Minibinder mutations against a Bacillota carboxypeptidase regulatory-like domain

A phenylalanine on a β-strand, set in a largely acidic surface, was the most distinctive residue of this site. The target was a carboxypeptidase regulatory-like domain-containing protein from a Bacillota bacterium, possibly just one domain of it. Every structure and binding outcome here was computed rather than measured.

Target sequence: MKVPEGTHDVGVEPRVDGMKPQRVTGIEVPGGNTVEKTITIGTLGLLRVRLIADGKPFNKARIEVYDDYDDYVTDLTRVAGGTFEARLPGGTYRLVIEPDDLDSYDVEFIDGIELDDGQTVESNVTLREF

Starting 88-residue minibinder: MKIYFVPLRNGSRYLVRVEREGEKLIFYIQEEGEDEILEVIYENKIAYYYLDGKEVSEEKKRDYYSILFWLSREFGLEMTLRRLRVLR

This is the structural model for those sequences.
């Protein structure tokens, strides 16, 4: 499978062991003369956020993901105990954390989240009272 | 006073007007053809804004969030965006 030549690409330390059962080739690999480098598309990063309010896990919020073009991408899925996550391609992301109770809590904006393919990035965010 | 045209990738088109009052910047964000204006006041590295959730659709709110991120990048603002507290 070929990866389109997009602007997204940040494989900062590909894991040799534990890679998908796809061939990973370096330059001049025996087994082929001029071997095309293959980037495993099936290895998404995992973006995870843990919300805390009043010193406790907090799950009454929506967390929206925006990309580096400032466009909405998706919501993080609530999984448990104030933890929200989504699998995403490697890239730079921004988050908007919108509490359900906007009379009690402020909206939080998180910028500059860099996620690599196959990486888990976790942020702990404490909500500010409004 | 500068005016910026900000077309979003979802097809919505916005005008952002920028005014300076001393050391603060005031951004007026308005979708083309609409009367509603979101005002953002930036001062001392804090950007204050107010959204009236009763009259703002989810799509419009996401547009506003996109514009707020664009403002941060376009103007190099080192800031925490904060919803403006309404004082009575």
């Amino acid at each position: 499978m070929k990866v389109p030549e997009g602007t997204h690409d940040v494989g900062v330390e590909p894991r040799v062991d534990g890679m998908k059962p796809q061939r990973v080739t370096g330059i001049e690999v025996p087994g082929g003369n001029t071997v095309e480098k293959t980037i495993t598309i099936g290895t998404l990063g995992l973006l995870r956020v843990r919300l805390i309010a009043d010193g406790k896990p907090f799950n009454k919020a929506r967390i929206e993901v925006y990309d580096d073009y400032d466009d909405y991408v998706t919501d993080l899925t609530r999984v448990a105990g104030g933890t929200f996550e989504a699998r995403l391609p490697g890239g730079t992301y921004r988050l908007v954390i919108e509490p359900d109770d906007l009379d009690s809590y402020d909206v939080e904006f998180i910028d500059g989240i860099e996620l690599d393919d196959g990486q888990t990035v976790e942020s702990n965010v404490t909500l500010r009272e409004f | 006073m500068k005016i910026y045209f900000v077309p979003l990738r979802n097809g919505s088109r916005y005008l952002v007007r920028v005014e300076r009052e001393g050391e603060k910047l005031i951004f007026y964000i308005q979708e083309e053809g609409e009367d509603e204006i979101l005002e953002v006041i930036y001062e001392n590295k804090i950007a204050y804004y107010y959204l009236d959730g009763k009259e703002v659709s989810e799509e419009k709110k996401r547009d506003y969030y996109s514009i707020l991120f664009w403002l941060s990048r376009e103007f190099g603002l080192e800031m925490t965006l904060r919803r403006l507290r309404v004082l009575r």

In the starting model, the binder's helix laid Y65, L68 and F69 against that phenylalanine, target F109, with Y65 and F69 also covering target Y66 and V96. The binder's sixth strand ran past target D106. Mutated positions below are always the binder's.

1. Taken alone, R83G was predicted to bind far less tightly than the starting design. This sixth-strand arginine had rested against target L102 and F130 and hydrogen-bonded to the L102 backbone, while its own backbone bonded to target D106. Glycine left no reliable pose, perhaps because it both removed the side chain and made the strand more flexible.

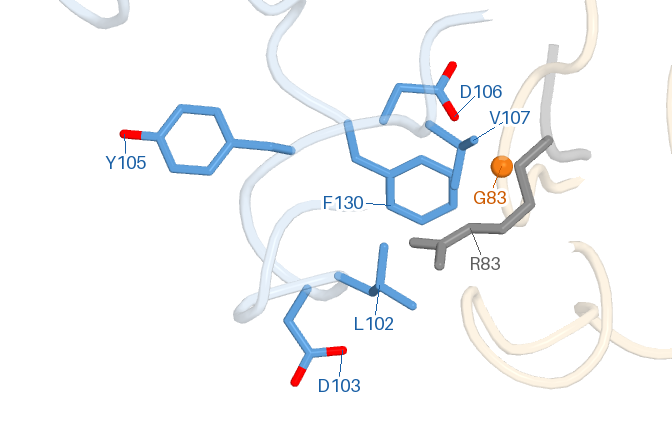
R83G laid onto the earlier pose near target L102, D106 and F130, with the old side chain gray, the new residue orange and target residues blue. These views use one predicted model apiece and draw its polar contacts as dashes; the text counts only contacts that most of the models share.

2. The modelled grip of the Y65R variant loosened. On the helix, tyrosine had covered target Y66, V96 and F109 and hydrogen-bonded to E98. Arginine formed salt bridges with target E64 and E98 in a shifted pose, but lost F109 and approached the target's positive R62. The new charge pairs apparently could not replace the ring.

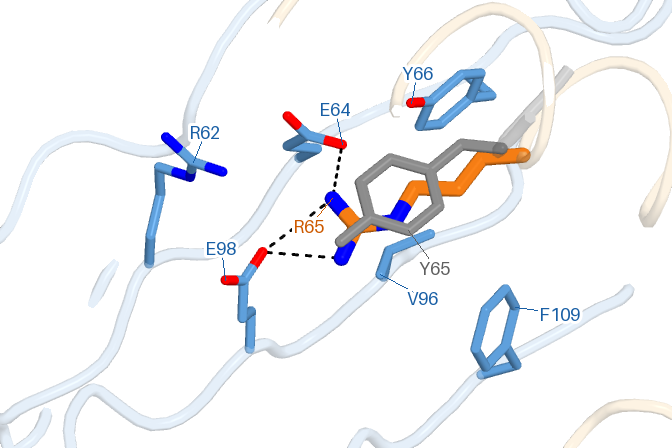
Y65R, with the old binder laid onto the new pose, near target E64, Y66, E98 and F109.

3. The next mutation was L68F, and the predicted outcome was a steep decline. The helix leucine had leaned on target F109, and the variant could not be placed with confidence. There may have been too little room for a second ring.

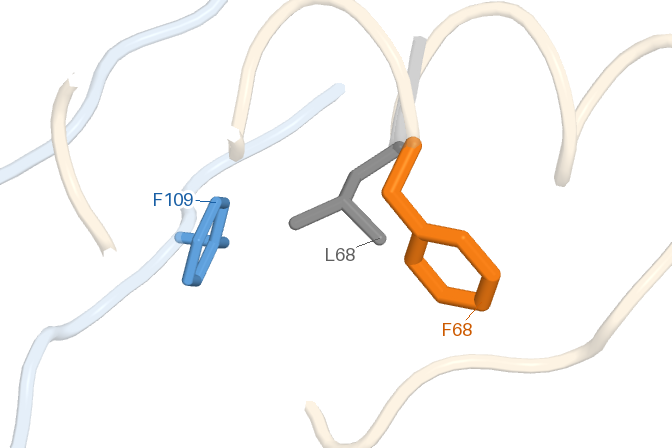
L68F laid onto the earlier pose beside target F109.

4. On its own, W70F was expected to bind more tightly, and it became the best design so far. Both rings merely grazed target D70 from the helix, so direct contacts did not explain the gain. Elsewhere, binder L81 gained packing and a backbone-to-backbone hydrogen bond with target V107, and binder R62 bonded to target Y72, although binder R83 let go of target L102.

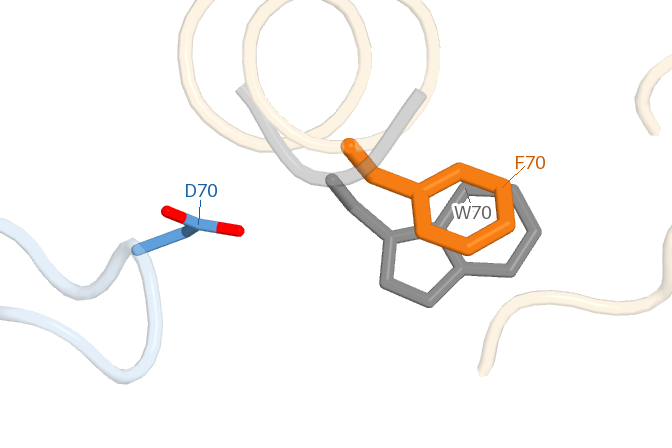
W70F beside target D70.

5. With R62D, the computed grip loosened sharply. The binder's helix arginine had paired with target E64, lain against Y66 and Y72, and hydrogen-bonded to Y72. Aspartate gave no dependable pose, plausibly because it was too short for the tyrosines and faced E64 with the same charge.

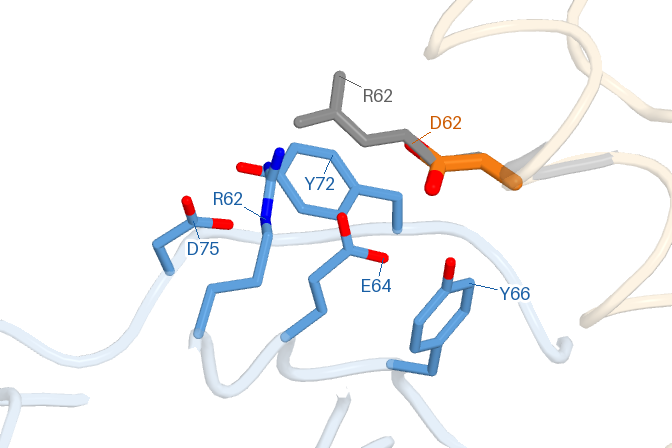
Binder R62D laid onto the earlier pose near target E64, Y66, Y72 and D75.

6. For Y65V, the prediction was a large decline. Valine kept only target Y66, giving up V96, F109 and the hydrogen bond to E98. A short, β-branched side chain probably could not span this patch, and it also suits a helix poorly.

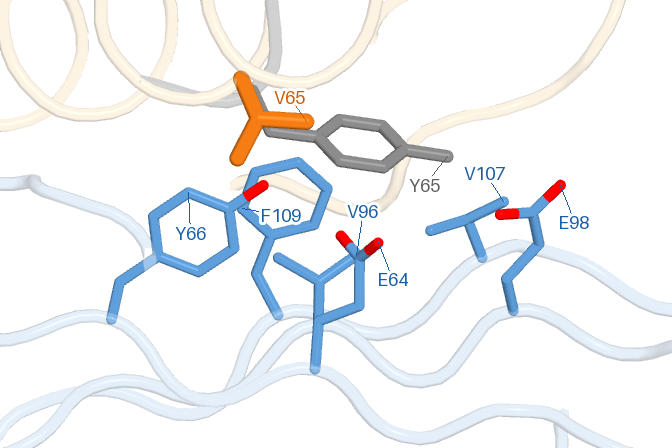
Y65V near target Y66, V96, E98 and F109.

7. The T80L variant was predicted to bind much less tightly than the best design so far. On the sixth strand, threonine had touched target D106 and R128 and hydrogen-bonded to E108. Leucine yielded no trustworthy pose, suggesting that a larger, greasy group did not suit this polar spot.

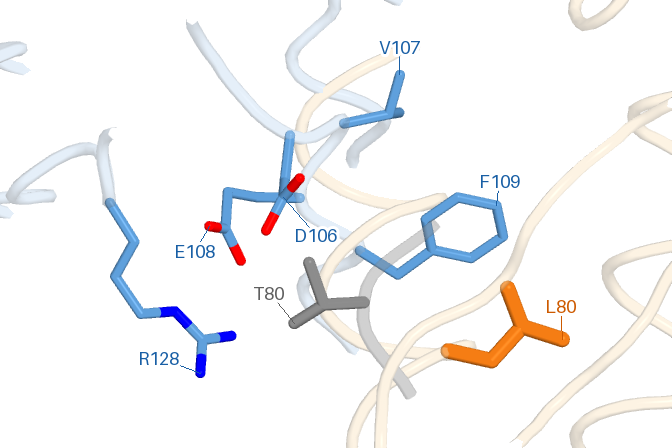
T80L laid onto the earlier pose near target D106, E108 and R128.

8. The modelled grip of R83L loosened greatly, and no convincing pose emerged. By this point the strand arginine only brushed target L102 and D103, so its contacts did not account for the size of the loss. Since glycine had also fared badly, positive charge near this acidic loop may have mattered.

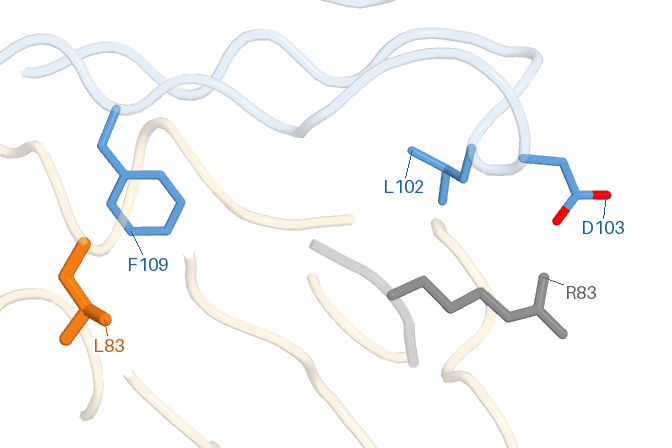
R83L laid onto the earlier pose near target L102 and D103.

9. This step introduced E58R, and the predicted outcome was an improvement, carried forward with W70F. The helix glutamate had paired with target R62 but sat near the like charge of E64. Arginine bridged to both target E64 and E98 while lying against target R62. Reaching two acids seemingly outweighed having a positive neighbour.

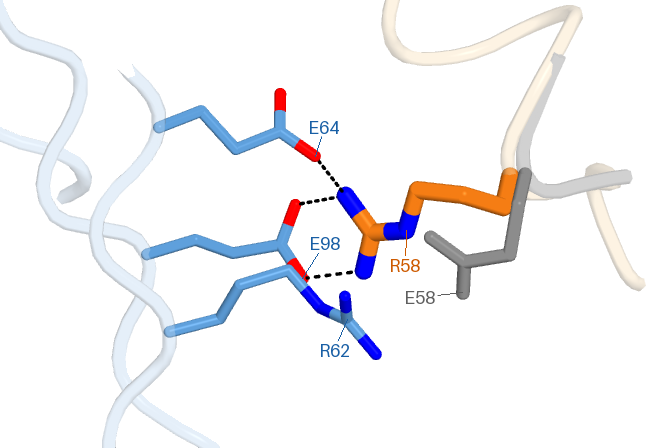
E58R, with the old binder laid onto the new pose, near target R62, E64 and E98.

10. Taken alone, R85F was expected to bind about as tightly as the best design so far, and it was not kept. The loop arginine had both touched and formed a salt bridge with target D103. Phenylalanine retained only the packing, in a shifted pose, so that bridge probably contributed little.

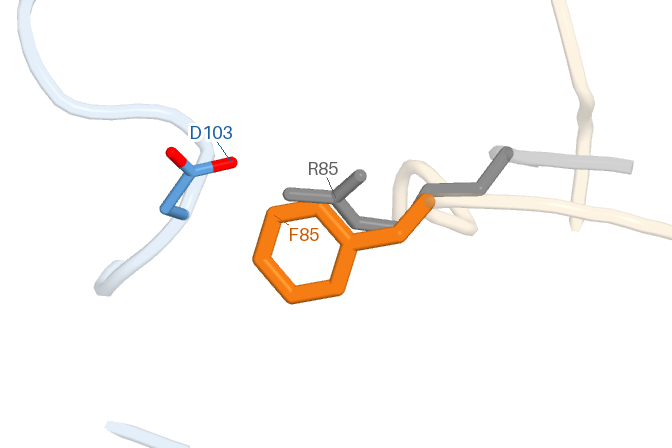
R85F beside target D103.

11. With K61R, the predicted grip loosened. Arginine preserved the helix lysine's salt bridge to target E98 and added packing there. However, the pose moved, binder R58 lost its bridges to target E64 and E98, and binder R85 lost its bridge to target D103. The bulkier group may have competed with R58, one helical turn away.

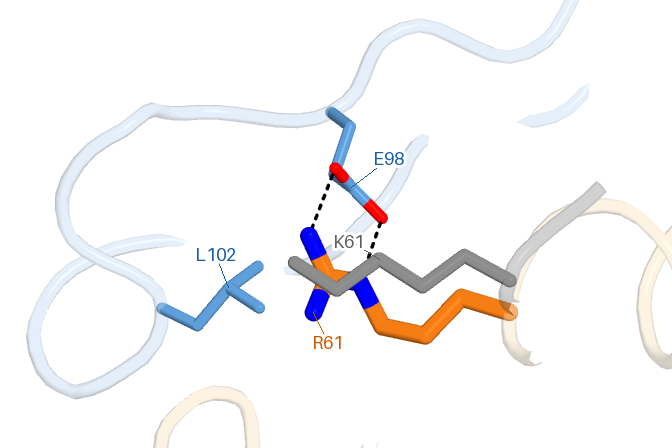
K61R near target E98 and L102.

12. The mutation F75L brought a computed improvement and joined W70F+E58R. Neither side chain made lasting contact with the target from this helix position. The pose shifted, bringing binder M79 onto target F109 and binder R83 back onto target L102, so the benefit was presumably indirect, perhaps through repacking within the binder.

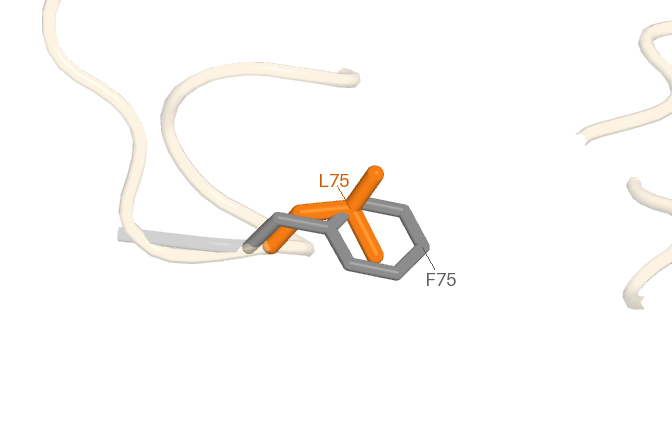
F75L, with no target residue close enough to be drawn.

13. By itself, T80Y was modelled as binding far less tightly. In the best design so far, the strand threonine sat against target D106 and hydrogen-bonded to it. Tyrosine only skimmed target E108 and R128 in an altered pose. Its hydroxyl was probably held too far out to do the same job.

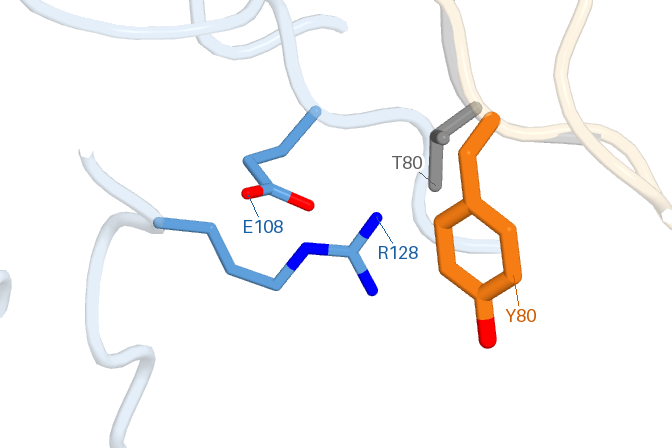
T80Y, with the old binder laid onto the new pose, near target E108 and R128.

14. The expected grip of the M79I variant loosened markedly. Methionine had reached from its loop onto target F109, which isoleucine scarcely met. The hydrogen bond from binder T80 to target D106 and the packing of binder R83 against target L102 also disappeared. A long, flexible side chain seemed to matter more than hydrophobicity alone.

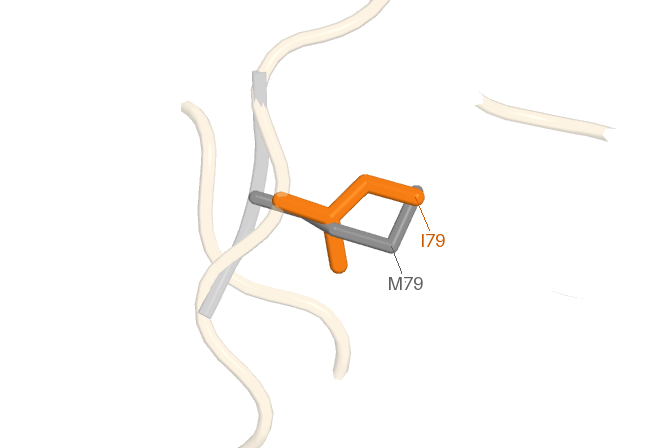
M79I, with the old binder laid onto the new pose and no target residue near enough to be drawn.

15. Next came L81F, and the predicted outcome was a decline. The strand leucine had contacted target V107 and F109 and paired its backbone with V107. Phenylalanine kept F109, but its backbone bonded to target R128 instead, while binder M79 left target F109 and binder T80 left target D106. The larger ring likely displaced the strand.

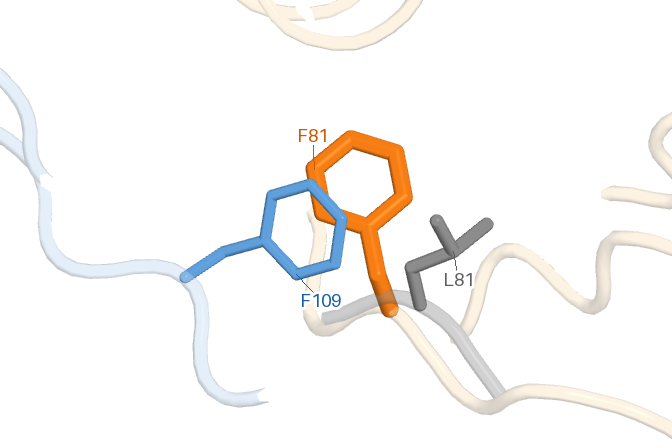
L81F, with the old binder laid onto the new pose, beside target F109.

16. Taken alone, Y65L was predicted to bind far less tightly. The helix tyrosine by now spanned target Y66, V96, E98, V107 and F109, still hydrogen-bonding to E98, whereas leucine reached only Y66. The pose shifted, binder L68 came off target F109, and the strand lost its hydrogen bonds to target D106 and V107. As with valine, an aliphatic group apparently could not stand in for the ring and hydroxyl.

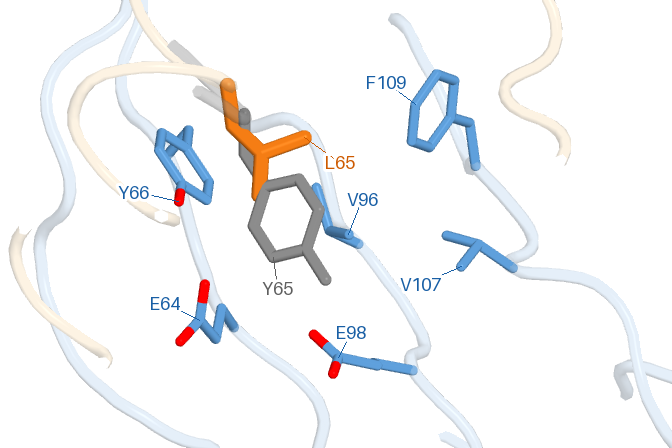
Y65L near target Y66, V96, E98, V107 and F109.

17. With T80S, the modelled grip loosened. Serine still touched target D106 from the strand, but its hydrogen bond went to E108, and binder M79 lost target F109. It cost less than leucine or tyrosine had, suggesting that a small hydroxyl side chain suited the position and that threonine's methyl helped orient it.

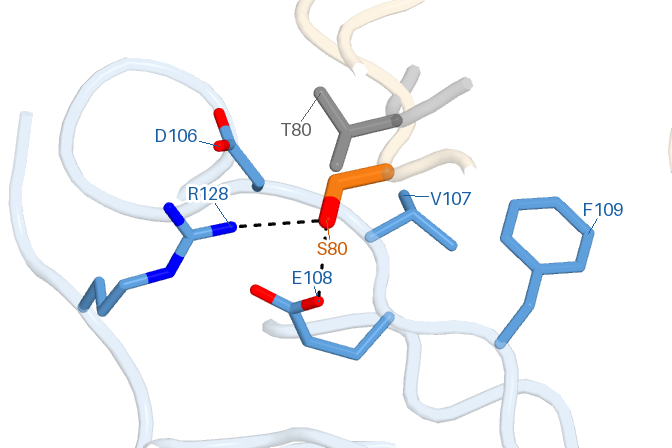
T80S near target D106, E108 and F109.

The best design overall was W70F+E58R+F75L, which had a confidently modelled interface and was predicted to bind far better than the start.

Final sequence: MKIYFVPLRNGSRYLVRVEREGEKLIFYIQEEGEDEILEVIYENKIAYYYLDGKEVSREKKRDYYSILFFLSRELGLEMTLRRLRVLR

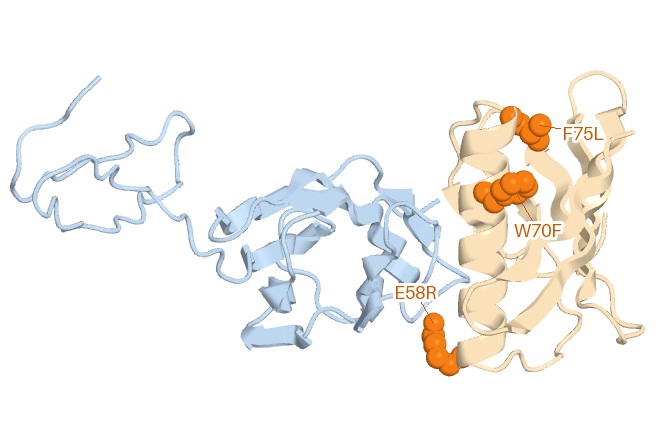
The whole final complex, with the target pale blue, the binder pale orange and the side chains of W70F+E58R+F75L as orange spheres.

For this target, the predictions favored a binder that covered the patch formed by target Y66, V96, V107 and F109. That meant tyrosine at binder position 65, leucines at 68 and 81, and methionine at 79, alongside F69, which was never varied. They also favored backbone pairing between binder L81 and target V107, with a small, polar threonine at binder position 80. Around this core, the preferred binder residues were basic: arginines at 58 and 62 and lysine at 61 facing target E64, D75 and E98, and arginine at 83 near target D103. The smaller hydrophobic residues F70 and L75 in the binder seemed to help indirectly. The predictions argued against replacing binder Y65, putting rings at 68, 80 or 81, branching at 79, removing the arginines at 62 or 83, or assuming that conservative swaps such as K61R and T80S were harmless.